# A Two-Helix Minibinder Against a Nucleotidyltransferase Domain

## The target and its site

Our target was a nucleotidyltransferase domain-containing protein from *Prosthecobacter* sp.; enzymes of this family transfer nucleotide groups onto other molecules. The binder was a minibinder of 63 residues, and the two sequences were these.

Target sequence: MVAKQDIEEYCQRIAREFRPERIILFGSHAYGTPDENSDVDLMVVMPRQPGSRQEQDIQIRRRVQADFPVDLLVRDPLEVAQRLRENDTFMQVVTQHGRVMYENRHA

Starting design: MDLKKRQEKDHAAAVRRYDELLAERAKAGGEEAERIDDLIADTAYEIYDLKKLARILKKDFGQ

Here is the predicted structure of the unmutated complex.
């Protein structure tokens, strides 16, 4: 079973390297009952660069390797804001029921 | 409406938009094609997110 401290350390390493606006833990590890096969679900809220949307996920995973299964989603703050204005159910669940693991106070 | 029904509605709408965008893409060129390609990519992200939400609702919310 993945320890909460391991998740926190992983998020701190991402924050140090990439300086995102926020990192949000969601899914089983945030509000469910995780089992051995449960991915650690993380949303990294940071600006996505043109032409590299999918590659940012890969870059983070390469530079900050996890010792546990992680599903890492990079989402642009403007996209998050727009989808919340549209009442997108996924974004509502992530932002309302997720746990903020890191937040850049200068944002 | 509960979260499962909302997710199913959002997923169906996103899939419909995706299919409509593919049809429009087949007829487009130039700047219009690039705009539609961006919309297709955004809609694919929504579909991926909504599929993940379905798994979360089943496993973690008992739905």
């Amino acid at each position: 079973m993945v320890a909460k401290q391991d998740i926190e350390e992983y998020c701190q390493r991402i924050a140090r390297e990439f300086r995102p606006e926020r990192i949000i833990l969601f899914g089983s590890h945030a509000y469910g009952t995780p089992d051995e096969n449960s991915d650690v679900d993380l949303m990294v809220v940071m600006p996505r660069q043109p032409g590299s949307r999918q590659e940012q996920d890969i870059q983070i995973r390469r530079r900050v390797q996890a010792d546990f299964p992680v599903d890492l989603l990079v989402r642009d703050p403007l996209e998050v804001a727009q989808r919340l204005r549209e009442n997108d159910t996924f974004m509502q669940v992530v932002t309302q029921h997720g746990r903020v693991m890191y937040e850049n106070r200068h944002a | 409406m509960d979260l499962k029904k909302r997710q199913e509605k959002d997923h169906a709408a996103a899939v419909r938009r995706y299919d409509e965008l593919l049809a429009e893409r087949a007829k487009a060129g130039g700047e219009e094609a690039e705009r539609i390609d961006d919309l297709i990519a955004d809609t694919a992200y929504e579909i991926y997110d909504l599929k993940k939400l379905a798994r979360i609702l089943k496993k973690d919310f008992g739905q």

The site on the target mixed characters. F26, Y31, F90 and V93 offered greasy and aromatic surface. D41 and D71 supplied negative charge, while R48, R53, R75 and R83 supplied positive charge. The binder met all this with two helices. On the first, L3, R6 and D10 sat near the target's T89 and V93. On the second, a long row ran from D42 to F61, with D49 facing target R75 and R83, K52 facing D41 and D71, and L53 among T89, F90 and V93.

Every structure here was modelled, and every effect on binding was a prediction scored from those models, not a laboratory measurement. Each mutant was compared with the parent, the best design so far, and replaced it only by ranking better.

## Around F90 and T89

The first mutant carried L to F at position 53, on the second helix. It ranked worse than the parent. F53 still packed against the target's T89, F90 and V93, but nearby L3 lost its packing on V93, and R6 and D10 each lost a hydrogen bond. The larger ring was perhaps harder to fit without disturbing its neighbours.

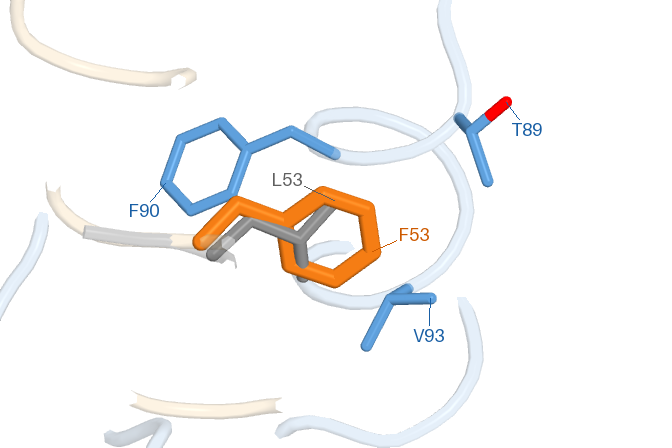
L to F at position 53, with the old side chain in gray, the new one in orange and the target's T89, F90 and V93 in blue. The close-ups each come from a single predicted structure, whose polar contacts are dashed; the text follows the consensus of the predictions, so the two can differ.

Next came D to W at position 49 together with I to Q at position 56. Predicted binding was far weaker. In the parent, D49 formed salt bridges with target R75 and R83, and I56 packed against F26, G27 and Y31. The mutant gave no reliable model of the complex, so its new contacts can't be read. Losing a negative charge beside arginines probably hurt, but the pair can't be separated.

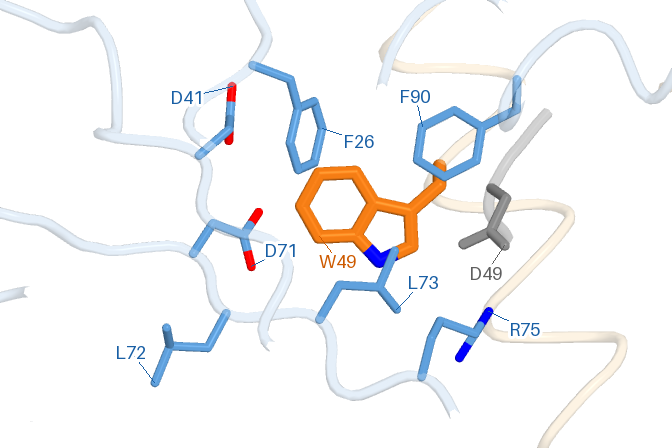
D to W at position 49, with target residues including F26, D71, R75 and F90.

A third mutant combined D to E at position 10 with D to A at position 60. It ranked about level with the parent, which stayed in place. E10 kept the hydrogen bonds to T89 and its backbone, though it now sat near the like-charged D88. A60 gave up D60's hydrogen bonds to target S28 and packed against Y31 instead. Small gains and losses may have cancelled out.

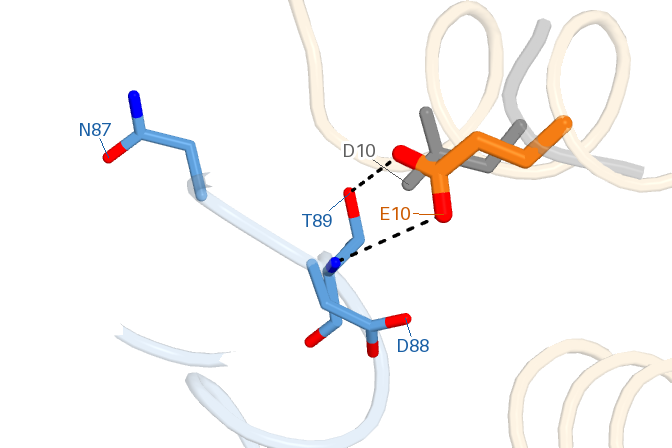
D to E at position 10, with the target's N87, D88 and T89.

## The first helix and the end of the second

Q to H at position 7, on the first helix, was predicted to bind far worse. Q7 had only grazed the target's T89, and H7 made no lasting contact at all. L3 also lost its packing on V93, and R6 its packing on T89. These losses point the right way, but they don't fully explain so large a drop.

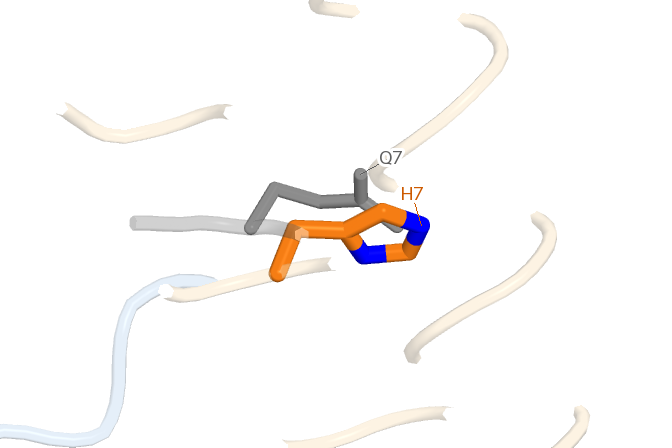
Q to H at position 7, where no target residue is close enough to be drawn.

The same position was then changed from Q to T, and this mutant too ranked worse than the parent. T7 touched T89 as lightly as Q7 had. Elsewhere, R6 lost its hydrogen bond to the backbone of N87, while D60 gained one to the backbone of T33. The contacts at position 7 itself don't account for the result.

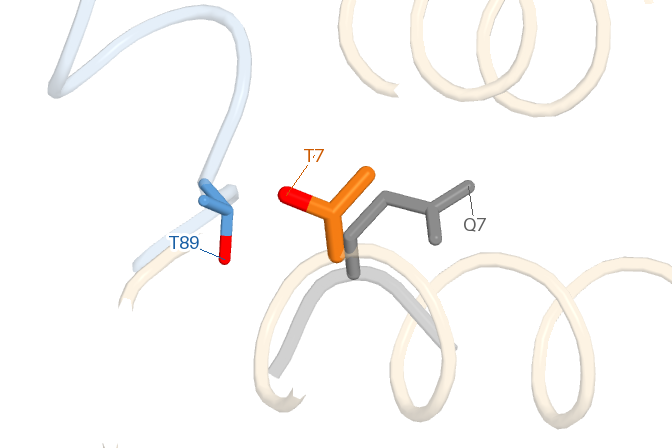
Q to T at position 7, with the target's T89.

At the far end of the second helix, F to L at position 61 gave weaker predicted binding. F61 had packed against the target's Y31 and H97; L61 kept Y31 but lost H97. A smaller side chain without an aromatic ring likely covered less of this surface.

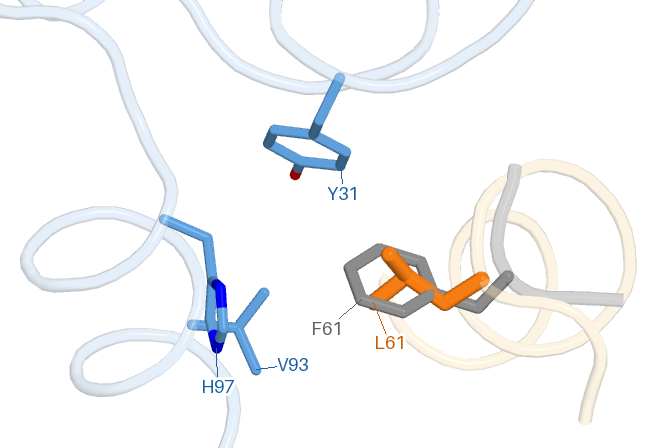
F to L at position 61, with the target's Y31, V93 and H97.

## The arginine side of the site

E to M at position 46, on the second helix, ranked better, and this mutant became the new parent. E46 had made only slight contact with target R83; M46 lightly touched both R83 and D88. Removing a negative charge near D88 may have helped, though contacts this light explain little.

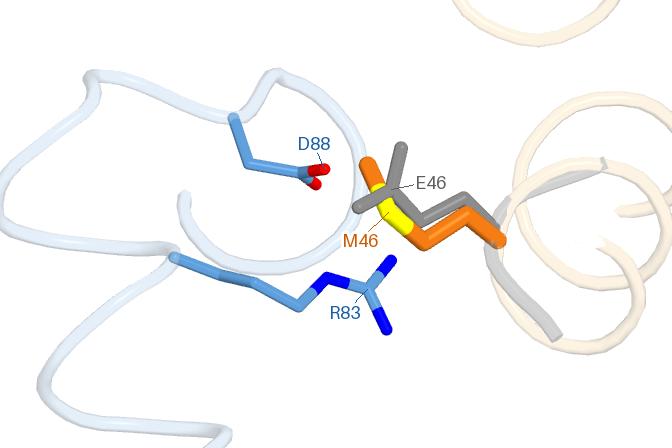
E to M at position 46, with the target's R83 and D88.

With M46 now in the parent, A to L at position 41 was paired with F to M at position 61. The mutant ranked about the same, so it was not carried forward. L41 packed against target R53, which A41 had only brushed. M61 held on to both Y31 and H97, perhaps because its side chain is long and flexible, but the pairing leaves its own effect unproven.

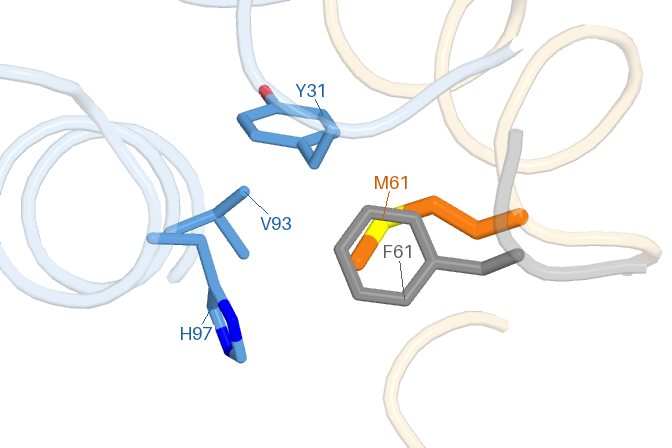
F to M at position 61, with the target's Y31, V93 and H97.

Back on the first helix, R to Q at position 6 left predicted binding essentially unchanged. R6 had packed against T89 and formed hydrogen bonds to Q92 and the backbone of N87. Q6 kept only the packing, which suggests that those hydrogen bonds contributed little on balance.

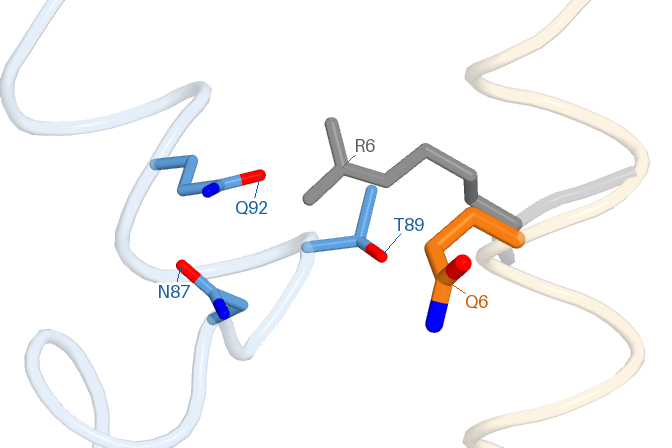
R to Q at position 6, with the target's N87, T89 and Q92.

Then D to T at position 42 was combined with Y to D at position 45. This mutant was predicted to bind better and became the parent. D42 had formed salt bridges with target R48 and R53; T42 kept a hydrogen bond to R53. Y45 had packed against R75, whereas D45 formed salt bridges with R48, R53 and R75, despite lying near the like-charged E79. A negative charge at position 45 seems to suit this arginine cluster, but the two mutations were not tested apart.

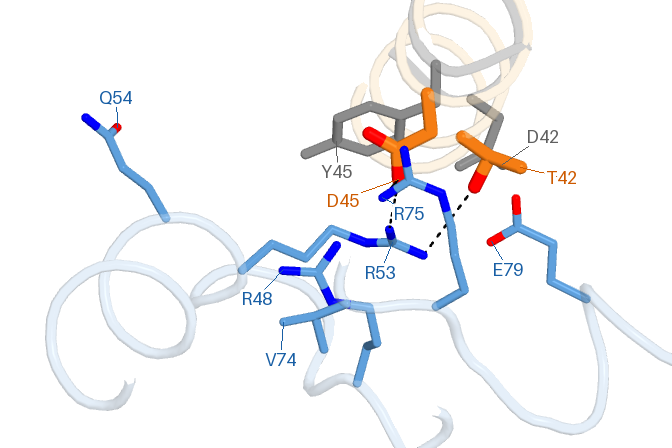
Y to D at position 45 and D to T at position 42, with target residues including R48, R53, R75 and E79.

## The S28 corner

D to H at position 60 ranked about the same as this new parent. D60 had formed hydrogen bonds to target S28 and its backbone. H60 kept one to S28 and added T33, while neighbouring F61 lost its packing on H97. A polar side chain of either kind could apparently serve here.

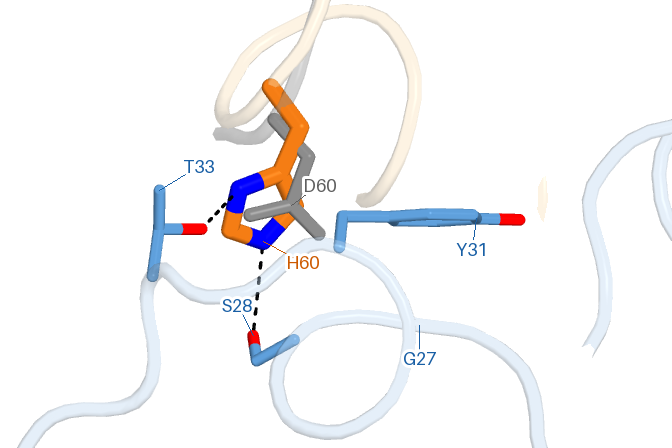
D to H at position 60, with the target's G27, S28, Y31 and T33.

That mutation returned alongside R to M at position 6, and again the predicted binding hardly moved. M6 still packed against T89 but lost R6's hydrogen bonds, and H60 still met S28. L3 lost its packing on V93 and K59 its hydrogen bond to S38, while T42 gained one to E79. Packing on T89 may be the part of position 6 that matters.

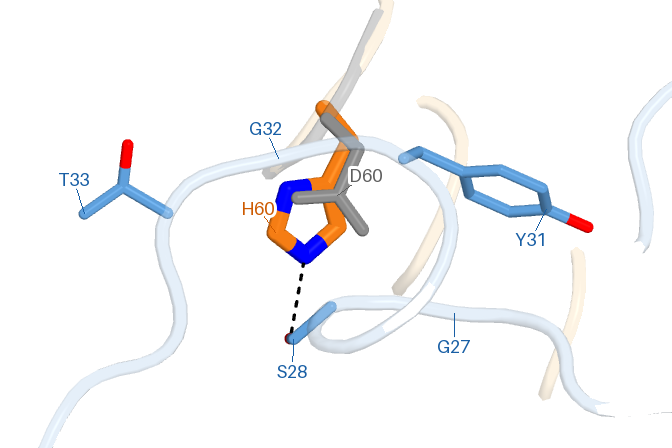
D to H at position 60, with target residues including S28, Y31 and T33.

## The centre: R75, R83 and F90

D to W at position 49 was tried with K to R at position 52, and the mutant ranked far worse. In the parent, D49 bridged to target R75 and R83, and K52 to D41 and D71. No dependable model of the new complex emerged. R52 would keep its positive charge, so the loss of charge at position 49 is the likelier problem, though this remains a guess.

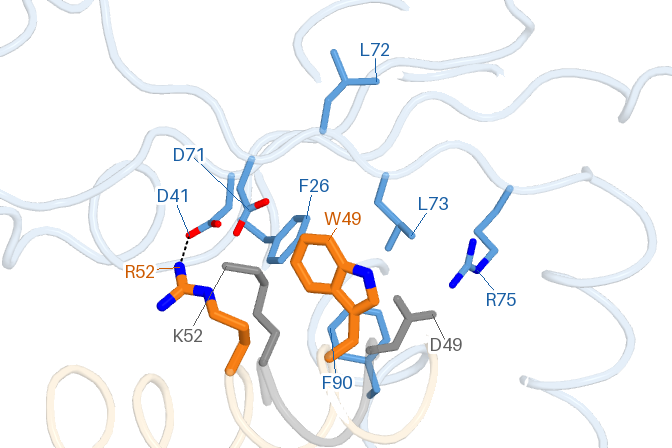
D to W at position 49 and K to R at position 52, with target residues including D41, D71, R75 and F90.

L to E at position 53 was predicted to bind far worse. L53 had packed against T89, F90 and V93. The binder now settled in a different pose, where E53 formed salt bridges with target R75 and R83. A charged side chain was probably a poor replacement in greasy surroundings.

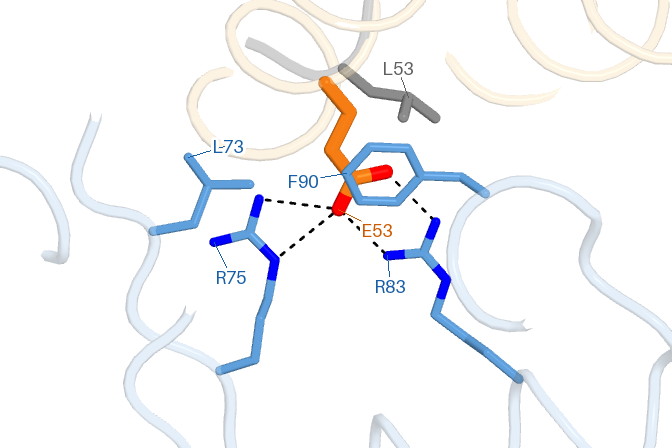
L to E at position 53, the old binder laid onto the new pose, with the target's L73, R75, R83 and F90.

D to E at position 49 came with K to I at position 59, and the pair ranked worse. E49 kept the salt bridges with R75 and R83 and the packing on F90. I59, however, lost K59's salt bridge with target D35 and hydrogen bond to S38. The missing positive charge is a plausible cause, but D45 also lost its bridge to target R48, and E49 can't be cleared.

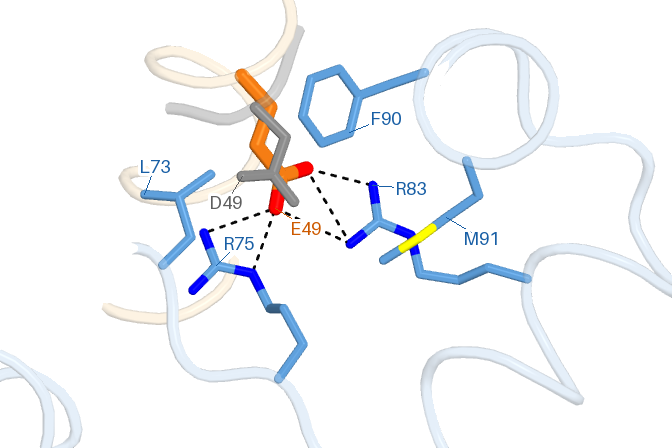
D to E at position 49, with target residues including R75, R83 and F90.

A to R at position 41 and D to I at position 49 together gave far weaker predicted binding. A41 had only skimmed target R53, while D49 held R75 and R83. The model was too uncertain to read new contacts. I49 can't form salt bridges, and R41 would add positive charge near arginines; either could have contributed.

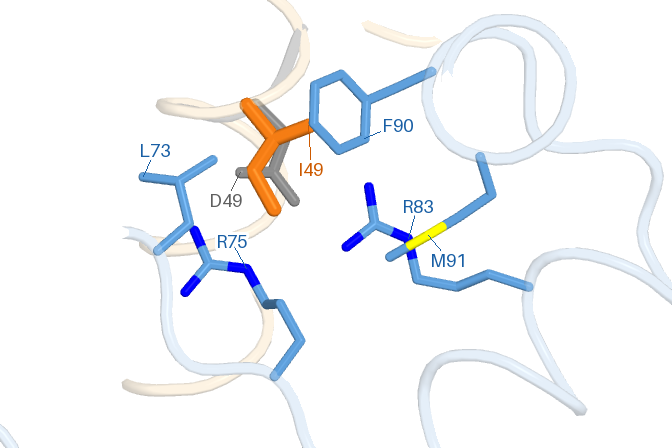
D to I at position 49, the variant laid onto the earlier design's pose, with target residues including R75, R83 and F90.

Y to R at position 48 joined D to M at position 49, and the mutant ranked far worse. Y48 had a hydrogen bond to target D71 and packed against D71 and L73; R48 on the binder formed a salt bridge with D71 but lost the packing. M49 packed against L73, R75 and F90 without bridging the arginines. The uncharged M49 probably cost something, yet neither mutation was isolated.

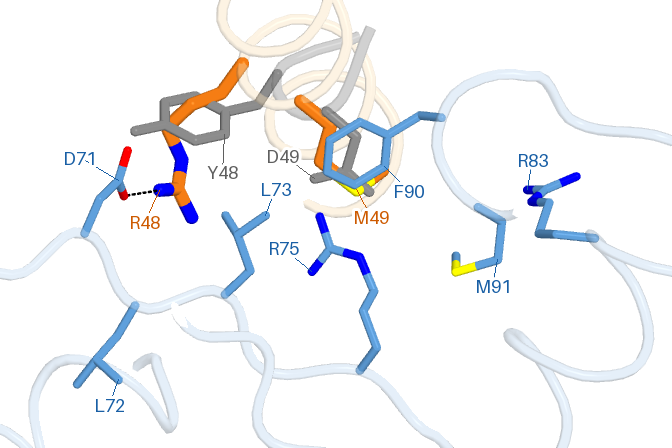
D to M at position 49 and Y to R at position 48, with target residues including D71, R75, R83 and F90.

## From D35 to the strands

K to R at position 59 ranked about level with the parent. R59 kept the salt bridge with target D35 and lost the hydrogen bond to S38. Retaining the positive charge was apparently enough.

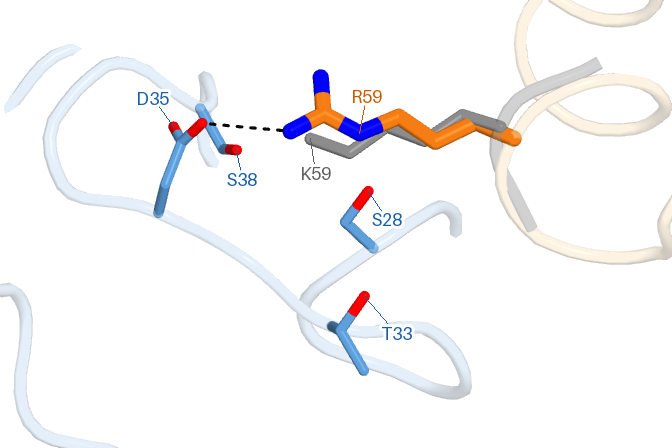
K to R at position 59, with the target's S28, T33, D35 and S38.

D to W at position 49 was paired with L to M at position 50, and predicted binding was far weaker. W49 packed against F26, D71, L72, L73 and F90, but the bridges to R75 and R83 were gone, and D45 lost its arginine contacts too. L50 had only skimmed F90, and M50 missed the target. The broad new packing evidently did not make up for the lost charge pairing, though M50 may share the blame.

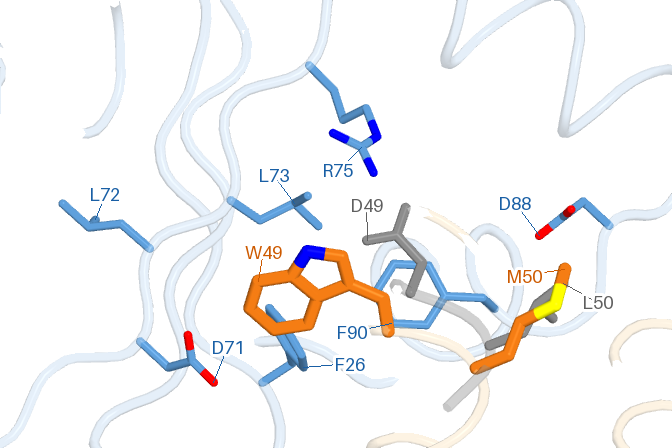
D to W at position 49 and L to M at position 50, with target residues including F26, D71, R75 and F90.

The best design overall was therefore the parent carrying T42, D45 and M46. It ranked far better than the starting design, and its modelled interface was confident.

Final design: MDLKKRQEKDHAAAVRRYDELLAERAKAGGEEAERIDDLIATTADMIYDLKKLARILKKDFGQ

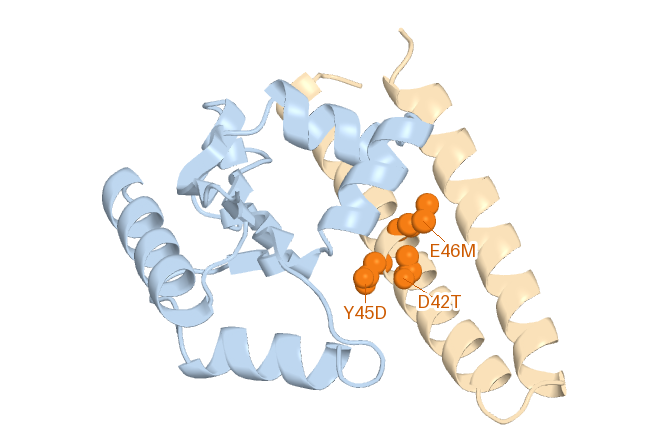
The whole final complex, target in pale blue and binder in pale orange, with the side chains that differ from the start as orange spheres.

## What this target wants from a binder

The predictions favor a negative charge at binder position 49, facing target R75 and R83. W, I and M there all ranked far worse, and E ranked worse, but always with a second mutation. They also favor D45 with T42 beside R48, R53 and R75, as a pair, and M at position 46.

Position 53 wants a greasy side chain of leucine's size against T89, F90 and V93: F ranked worse, and a charged E far worse. Position 61 favors F over L against Y31 and H97, with M possible. Position 59 tolerates either K or R near D35, while the uncharged I looked risky in its pair. Q is best kept at position 7, for reasons the contacts don't show.

Positions 6 and 60 appear forgiving: Q or M at 6 and H or A at 60 changed little, though M and A were tested only in pairs. K52, Y48 and I56 look sensible to keep, but their replacements were always tested alongside a change at position 49. Above all, avoid trading the charge at 49 for packing, or the greasy contact at 53 for charge.